Client: My target is a NUDIX hydrolase from Mycobacteroides: MSFSVGVAGIVINETDVLIIQRADSGTWESSGGVLEHGETFVEGVRREVLEETGVIVDVHELAVCYLNTSKHVVALAFRCTPQSGTPRPGAESLAVQWVPVAEAVARLNPVFAIRVSDALRPSGQPAVCHHDGVTLIDCRPQGR

My starting nanobody is: EVQLVESGGGLVQAGGSLRLSCVASGIISNLELAAWYRQPPGNERDWVATIYRTEIAYADSVKGRFTVSRDNAKNTLYLQMNSLEPEDTATYYCWDVNRNIWGQGTLVTVSS

Predicted starting complex, target first:
């Protein structure tokens, strides 16, 4: 049994965040996908965001690390800012939108809304969180 | 341990007003990214409003009637509810999104 590594880009422009509607589930999430062999994390995040949204990003610090204990996935979410490109859906996304952070909280389920919150924090310790695919088990640091 | 406590709920006639408070205990010095949700009887929890710094977003059903404000010195989030309707009857919860902490809720009942 092996773990897969996913990467995600939380793309923030001032108080707006870039979200995608997934083609396979119809749910709204941040951009991300499976890290390919031979890529650094930065390369994977830039590629996934570009493929799914058409936006080229600058990749900054790690905001949060998630372990999905049921699917054996380690997901790394990075704070990003837009560099260039016009948002458009890719092959795996139905829609791509800039939305205000306050509105994004409403569209994303609580597990994913926390990823946006972590990416918005000033510099500090990245969060480490565990979930089973359905329920958030815990996050550290607690009360951050 | 950090906790959120909502208060201010009660029975009010349609057209009336209530002001809810959410007080954070512990070391919380601000509620930078926080939200109000509500759960009508027998239904799922619905989003009401979110505040991030000075940015506020509202659900369409409450726009123009509800106002969110924050007092960082008191670690308190407020929800001013005006022109209340029976459909606003619900248990209201506040959520500290950064810490993923929910309050226990305060009941608002709007009679016709």
């Amino acid at each position: 049994m092996s773990f897969s590594v996913g990467v995600a880009g939380i793309v923030i422009n001032e108080t707006d965040v870039l979200i995608i509607q997934r083609a396979d589930s119809g749910t709204w999430e941040s951009s991300g996908g499976v890290l390919e062999h031979g890529e650094t994390f930065v390369e994977g995040v830039r590629r996934e965001v570009l493929e799914e949204t058409g936006v080229i990003v600058d990749v900054h610090e790690l905001a949060v690390c998630y372990l999905n204990t049921s699917k054996h996935v380690v997901a790394l979410a990075f704070r990003c800012t837009p560099q260039s490109g016009t948002p458009r859906p890719g092959a795996e996304s139905l829609a791509v939108q800039w939305v205000p952070v306050a509105e994004a909280v409403a569209r994303l389920n609580p597990v994913f809304a926390i990823r946006v919150s972590d990416a918005l924090r000033p510099s500090g310790q990245p969060a480490v969180c565990h979930h089973d695919g359905v329920t958030l088990i815990d996050c550290r640091p607690q009360g951050r | 341990e950090v906790q959120l406590v909502e208060s201010g709920g009660g029975l009010v006639q349609a057209g009336g007003s209530l002001r809810l408070s959410c007080v954070a205990s512990g070391i919380i010095s601000n509620l930078e990214l926080a939200a109000w949700y509500r759960q009508p009887p027998g239904n799922e929890r619905d989003w009401v409003a979110t505040i991030y710094r000075t940015e506020i977003a509202y659900a369409d059903s409450v726009k123009g009637r509800f106002t969110v404000s924050r007092d960082n010195a008191k670690n308190t989030l407020y929800l001013q509810m005006n022109s209340l309707e029976p459909e606003d009857t619900a248990t209201y919860y506040c959520w500290d999104v950064n810490r993923n902490i929910w309050g226990q809720g305060t009941l608002v009942t709007v009679s016709s």

How does it sit on the target?

Consultant: The structures and binding effects here all come from computer prediction, not laboratory measurement. Numbering runs sequentially along each chain, without an antibody scheme.

The binder covers a largely helical patch. In CDR1, L33 rests against target V101, V105 and S117. In CDR2, T50, Y52, E55 and A57 gather around target V101 and A102, while framework W47 meets target A106. In CDR3, W95 touches target P110, N98 hydrogen-bonds to target S117, N100 meets target I114, and R99 reaches the target's tail. Each mutant is compared with the best design so far, the reference.

Client: In which direction does T50H push binding?

Consultant: Downward, by prediction. The binder's T50 fits against target A102 and V105, whereas the histidine mutant has no reliable pose. The ring may be too bulky to lie so close to the helix.

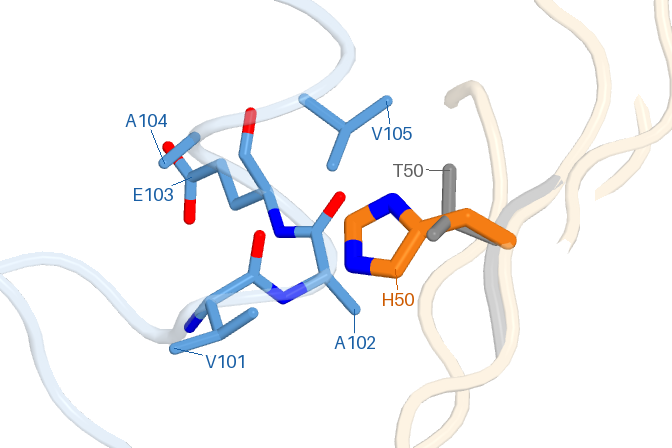
T50H overlaid on the earlier pose near target A102 and V105, with the old side chain gray, the new one orange and target residues blue. Only one of the repeated predictions is pictured each time, with dashes for its possible hydrogen bonds; the discussion ignores those that don't recur across predictions.

Client: Is the binder improved by Y52Q?

Consultant: It appears not; predicted binding worsens. The binder's Y52 lies against target T15, V101 and L120, and with glutamine the model cannot settle on a placement. A flexible amide probably replaces that broad aromatic surface poorly.

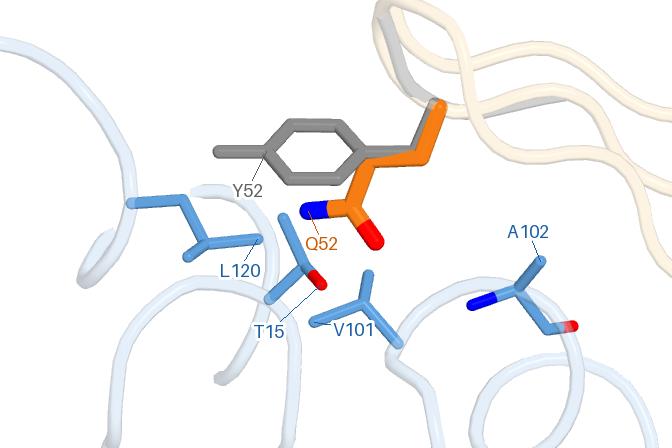
Y52Q overlaid on the earlier pose, with target T15, V101 and L120.

Client: Is Y52R worse at binding than the reference?

Consultant: Yes, it is predicted to be worse, again with an uncertain pose. Arginine is long enough, but presumably brings charge and flexibility where target V101 and L120 suit a ring.

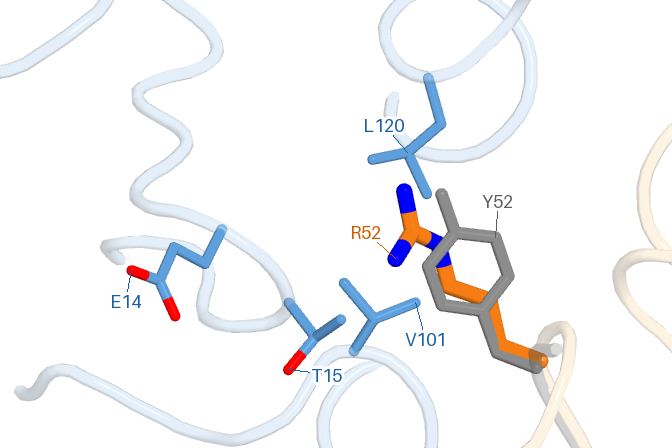
Y52R overlaid on the earlier pose, with target E14, T15, V101 and L120.

Client: Does E55A leave binding intact?

Consultant: No, it impairs modelled binding and leaves no dependable pose. The binder's E55 sits near the like charge of target D16, but also touches target P100 and A102 and hydrogen-bonds to the A102 backbone. Alanine removes the charge, apparently at the cost of useful contacts.

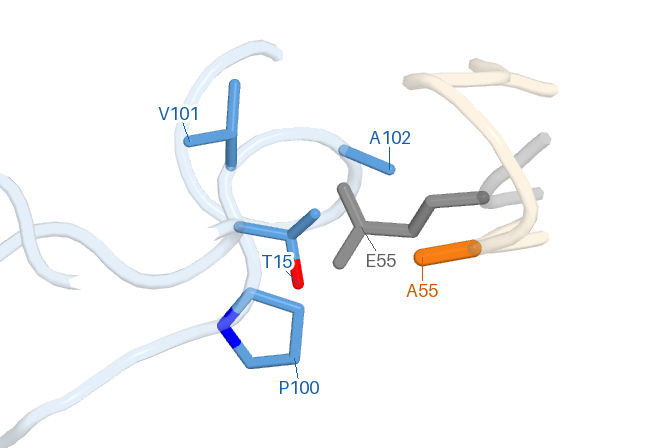
E55A beside target T15, P100, V101 and A102.

Client: Could you tell me whether L33F tends to improve or spoil binding?

Consultant: It tends to improve it in the predictions. Phenylalanine keeps leucine's contacts with target V101, V105 and S117 and adds L120, so the larger ring seems to cover this hydrophobic patch more fully. This mutant becomes the reference.

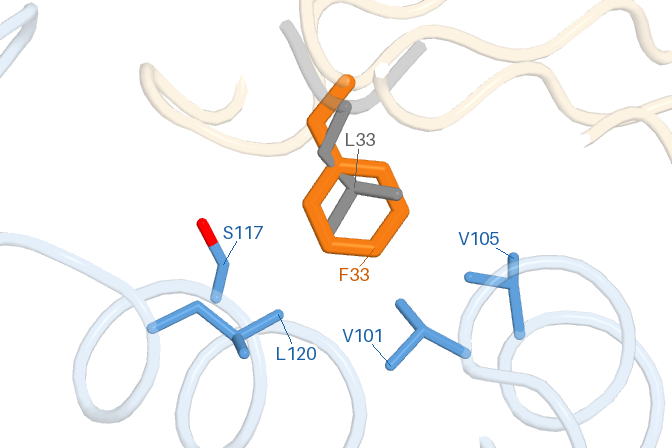
L33F with target V101, V105, S117 and L120.

Client: Explain what E55I does to binding.

Consultant: It is predicted to impair binding severely. In this reference, the binder's E55 is notable only for its closeness to target D16. Isoleucine removes that repulsion, yet no credible pose emerges, perhaps because its side chain cannot hydrogen-bond to the polar groups nearby.

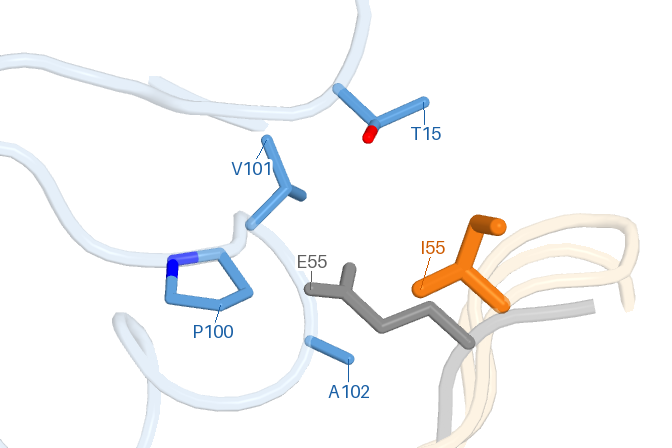
E55I beside target T15, P100, V101 and A102.

Client: Which way does E55N move binding?

Consultant: Downward, the model says. Asparagine trades the repulsion from target D16 for a hydrogen bond to target T15, but the binder's W95 loses touch with target P110. One possibility is that the shorter side chain makes its bond only if the binder shifts.

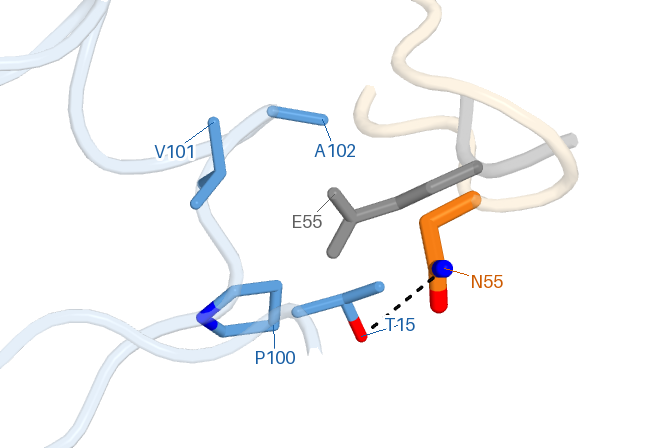
E55N beside target T15, P100, V101 and A102.

Client: Does V97G improve the binder?

Consultant: It appears not; predicted binding falls sharply. The binder's V97, in CDR3, only grazes target A113, I114 and S117, yet glycine leaves the pose unresolved. Such light contacts hardly explain the drop; glycine may loosen the loop or leave a gap.

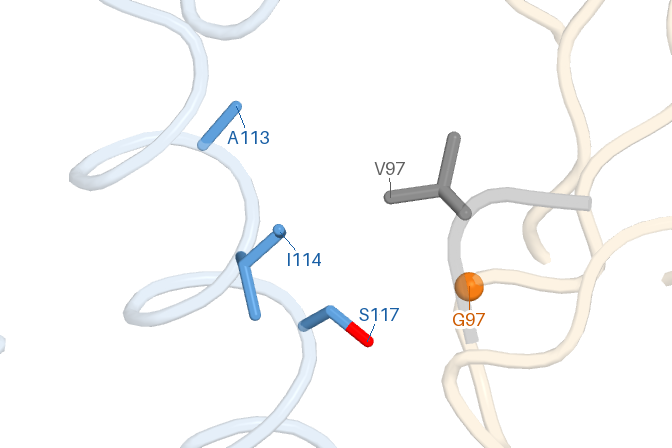
V97G near target A113, I114 and S117.

Client: Is Y52N a worse binder than the reference?

Consultant: Yes, far worse by prediction, with no trustworthy placement. Small, polar asparagine probably cannot span target T15, V101 and L120 as tyrosine does. Like glutamine and arginine, it lacks the aromatic ring.

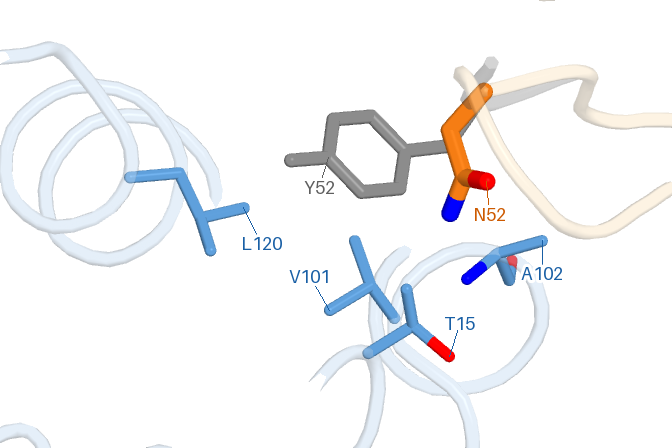
Y52N overlaid on the earlier pose, with target T15, V101, A102 and L120.

Client: Does binding survive E55Q?

Consultant: Yes, and it is predicted to improve. Glutamine sheds the charge near target D16, hydrogen-bonds to target T15 and to the backbone of T15, V101 and A102, and rests on P100. The binder's W95 also gains contact with target I114.

Neutrality alone is not enough, given alanine, isoleucine and asparagine. The likely advantage is an amide that both donates and accepts hydrogen bonds at glutamate's full length. The reference is now L33F/E55Q.

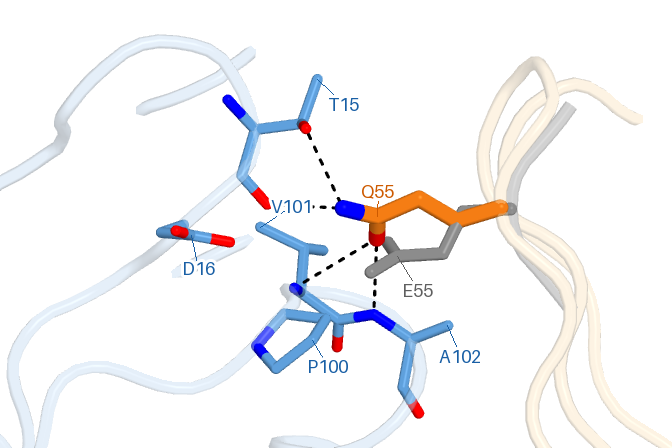
E55Q with target T15, D16, P100, V101 and A102.

Client: Does T50I tend to help or spoil binding?

Consultant: It tends to spoil predicted binding. Isoleucine keeps threonine's contacts with target A102 and V105 and adds A106. However, binder A57 loses target E103, W95 loses target I114, and N100 loses target L136. As with histidine, extra bulk here may push the binder out of position.

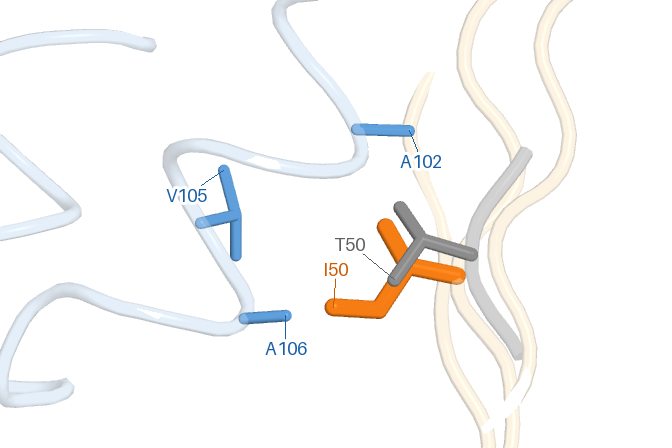
T50I against target A102, V105 and A106.

Client: Explain the effect of A57T.

Consultant: It weakens computed binding. Alanine and threonine at this binder position both touch target A102 and E103, so the contacts do not account for the loss.

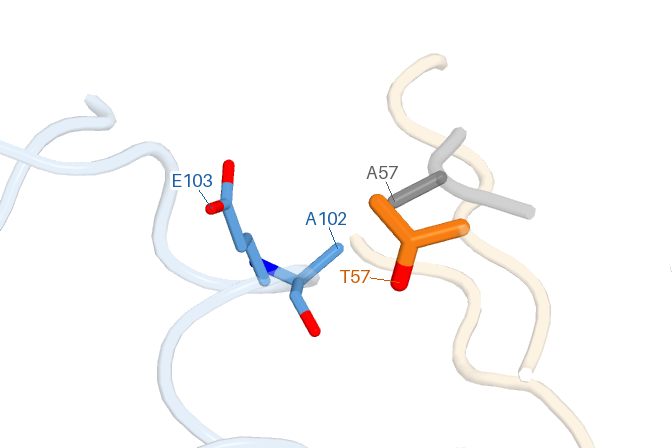
A57T next to target A102 and E103.

Client: In which direction does R99W push binding?

Consultant: Nowhere; the prediction stays about level. The binder's R99 touches target R144, while tryptophan touches both G143 and R144, and the backbone of binder V97 gains a hydrogen bond to target S117. Contacts with a possibly mobile tail may count for little. The reference keeps R99.

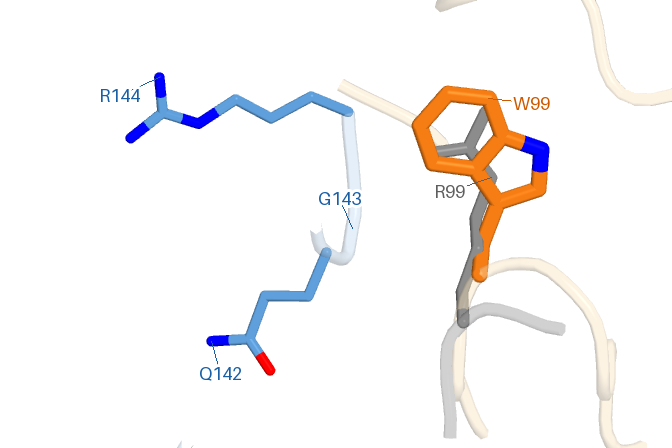
R99W by target Q142, G143 and R144.

Client: Is the binder improved by Q55F?

Consultant: It appears not; predicted binding is much worse and the pose becomes doubtful. A phenyl ring cannot reproduce glutamine's hydrogen bonds to target T15, V101 and A102. Together with isoleucine, this suggests that hydrophobic bulk does not suit the site.

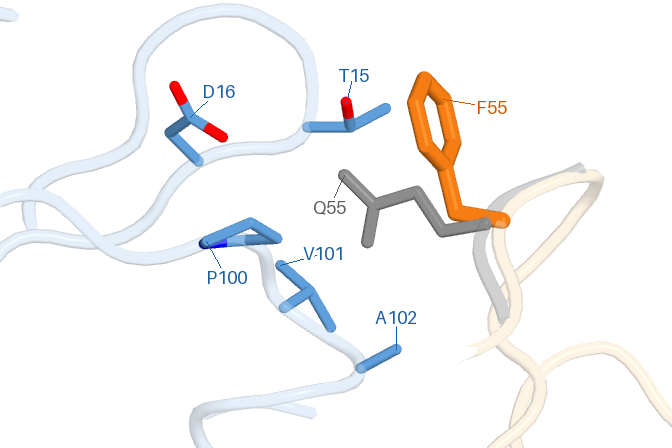
Q55F overlaid on the earlier pose, with target T15, D16, P100, V101 and A102.

Client: Is V97L worse at binding than the reference?

Consultant: No, it is predicted to be far better. Where valine only brushes target A113, I114 and S117, leucine reaches target V105, and its backbone hydrogen-bonds to S117. Binder F33 picks up target L120 again, although N98 loses its bond to target S117 and N100 loses target L136.

The same backbone bond appears with R99W without a gain, so leucine's longer hydrophobic reach is the likelier cause. That also fits the loss with glycine. This swap is kept.

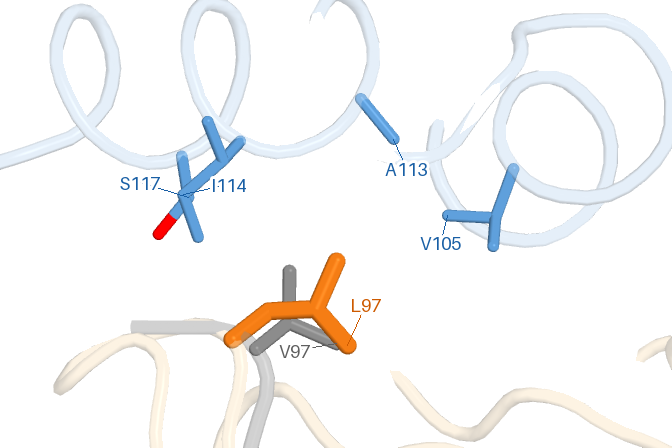
V97L with target V105, A113, I114 and S117.

Client: Which design is best overall?

Consultant: L33F/E55Q/V97L, which has a confidently modelled interface and is predicted to bind far better than the start. Its sequence is: EVQLVESGGGLVQAGGSLRLSCVASGIISNLEFAAWYRQPPGNERDWVATIYRTQIAYADSVKGRFTVSRDNAKNTLYLQMNSLEPEDTATYYCWDLNRNIWGQGTLVTVSS

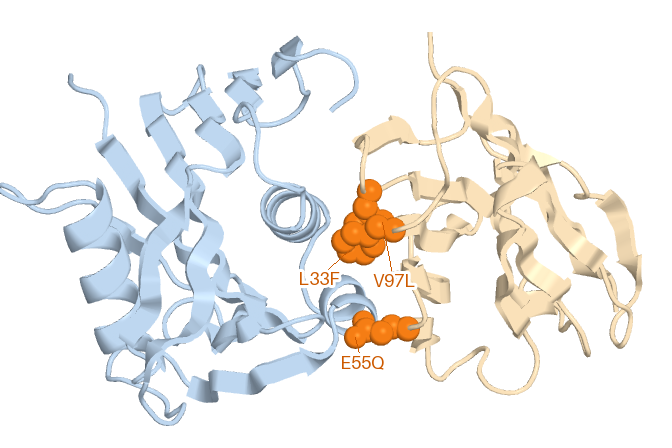
The whole final complex, target pale blue and binder pale orange, with the side chains changed from the start as orange spheres.

Client: What does this target want from a binder?

Consultant: The predictions favor hydrophobic cover over target V101, V105 and L120, supplied by phenylalanine at binder position 33, tyrosine at 52 and leucine at 97. Beside that patch, they favor glutamine at binder position 55, neutral near target D16 and long enough to bond with target T15 and the backbone of V101 and A102.

Binder positions 50 and 57, which face target A102, do best as small threonine and alanine, while 99 accepts arginine or tryptophan. Binder W47, W95 and N100 also touch the target, but their preferences are untested.

On the binder, the predictions argue against larger side chains at 50 or 57, polar replacements for the ring at 52, shorter or hydrophobic residues at 55, and glycine at 97.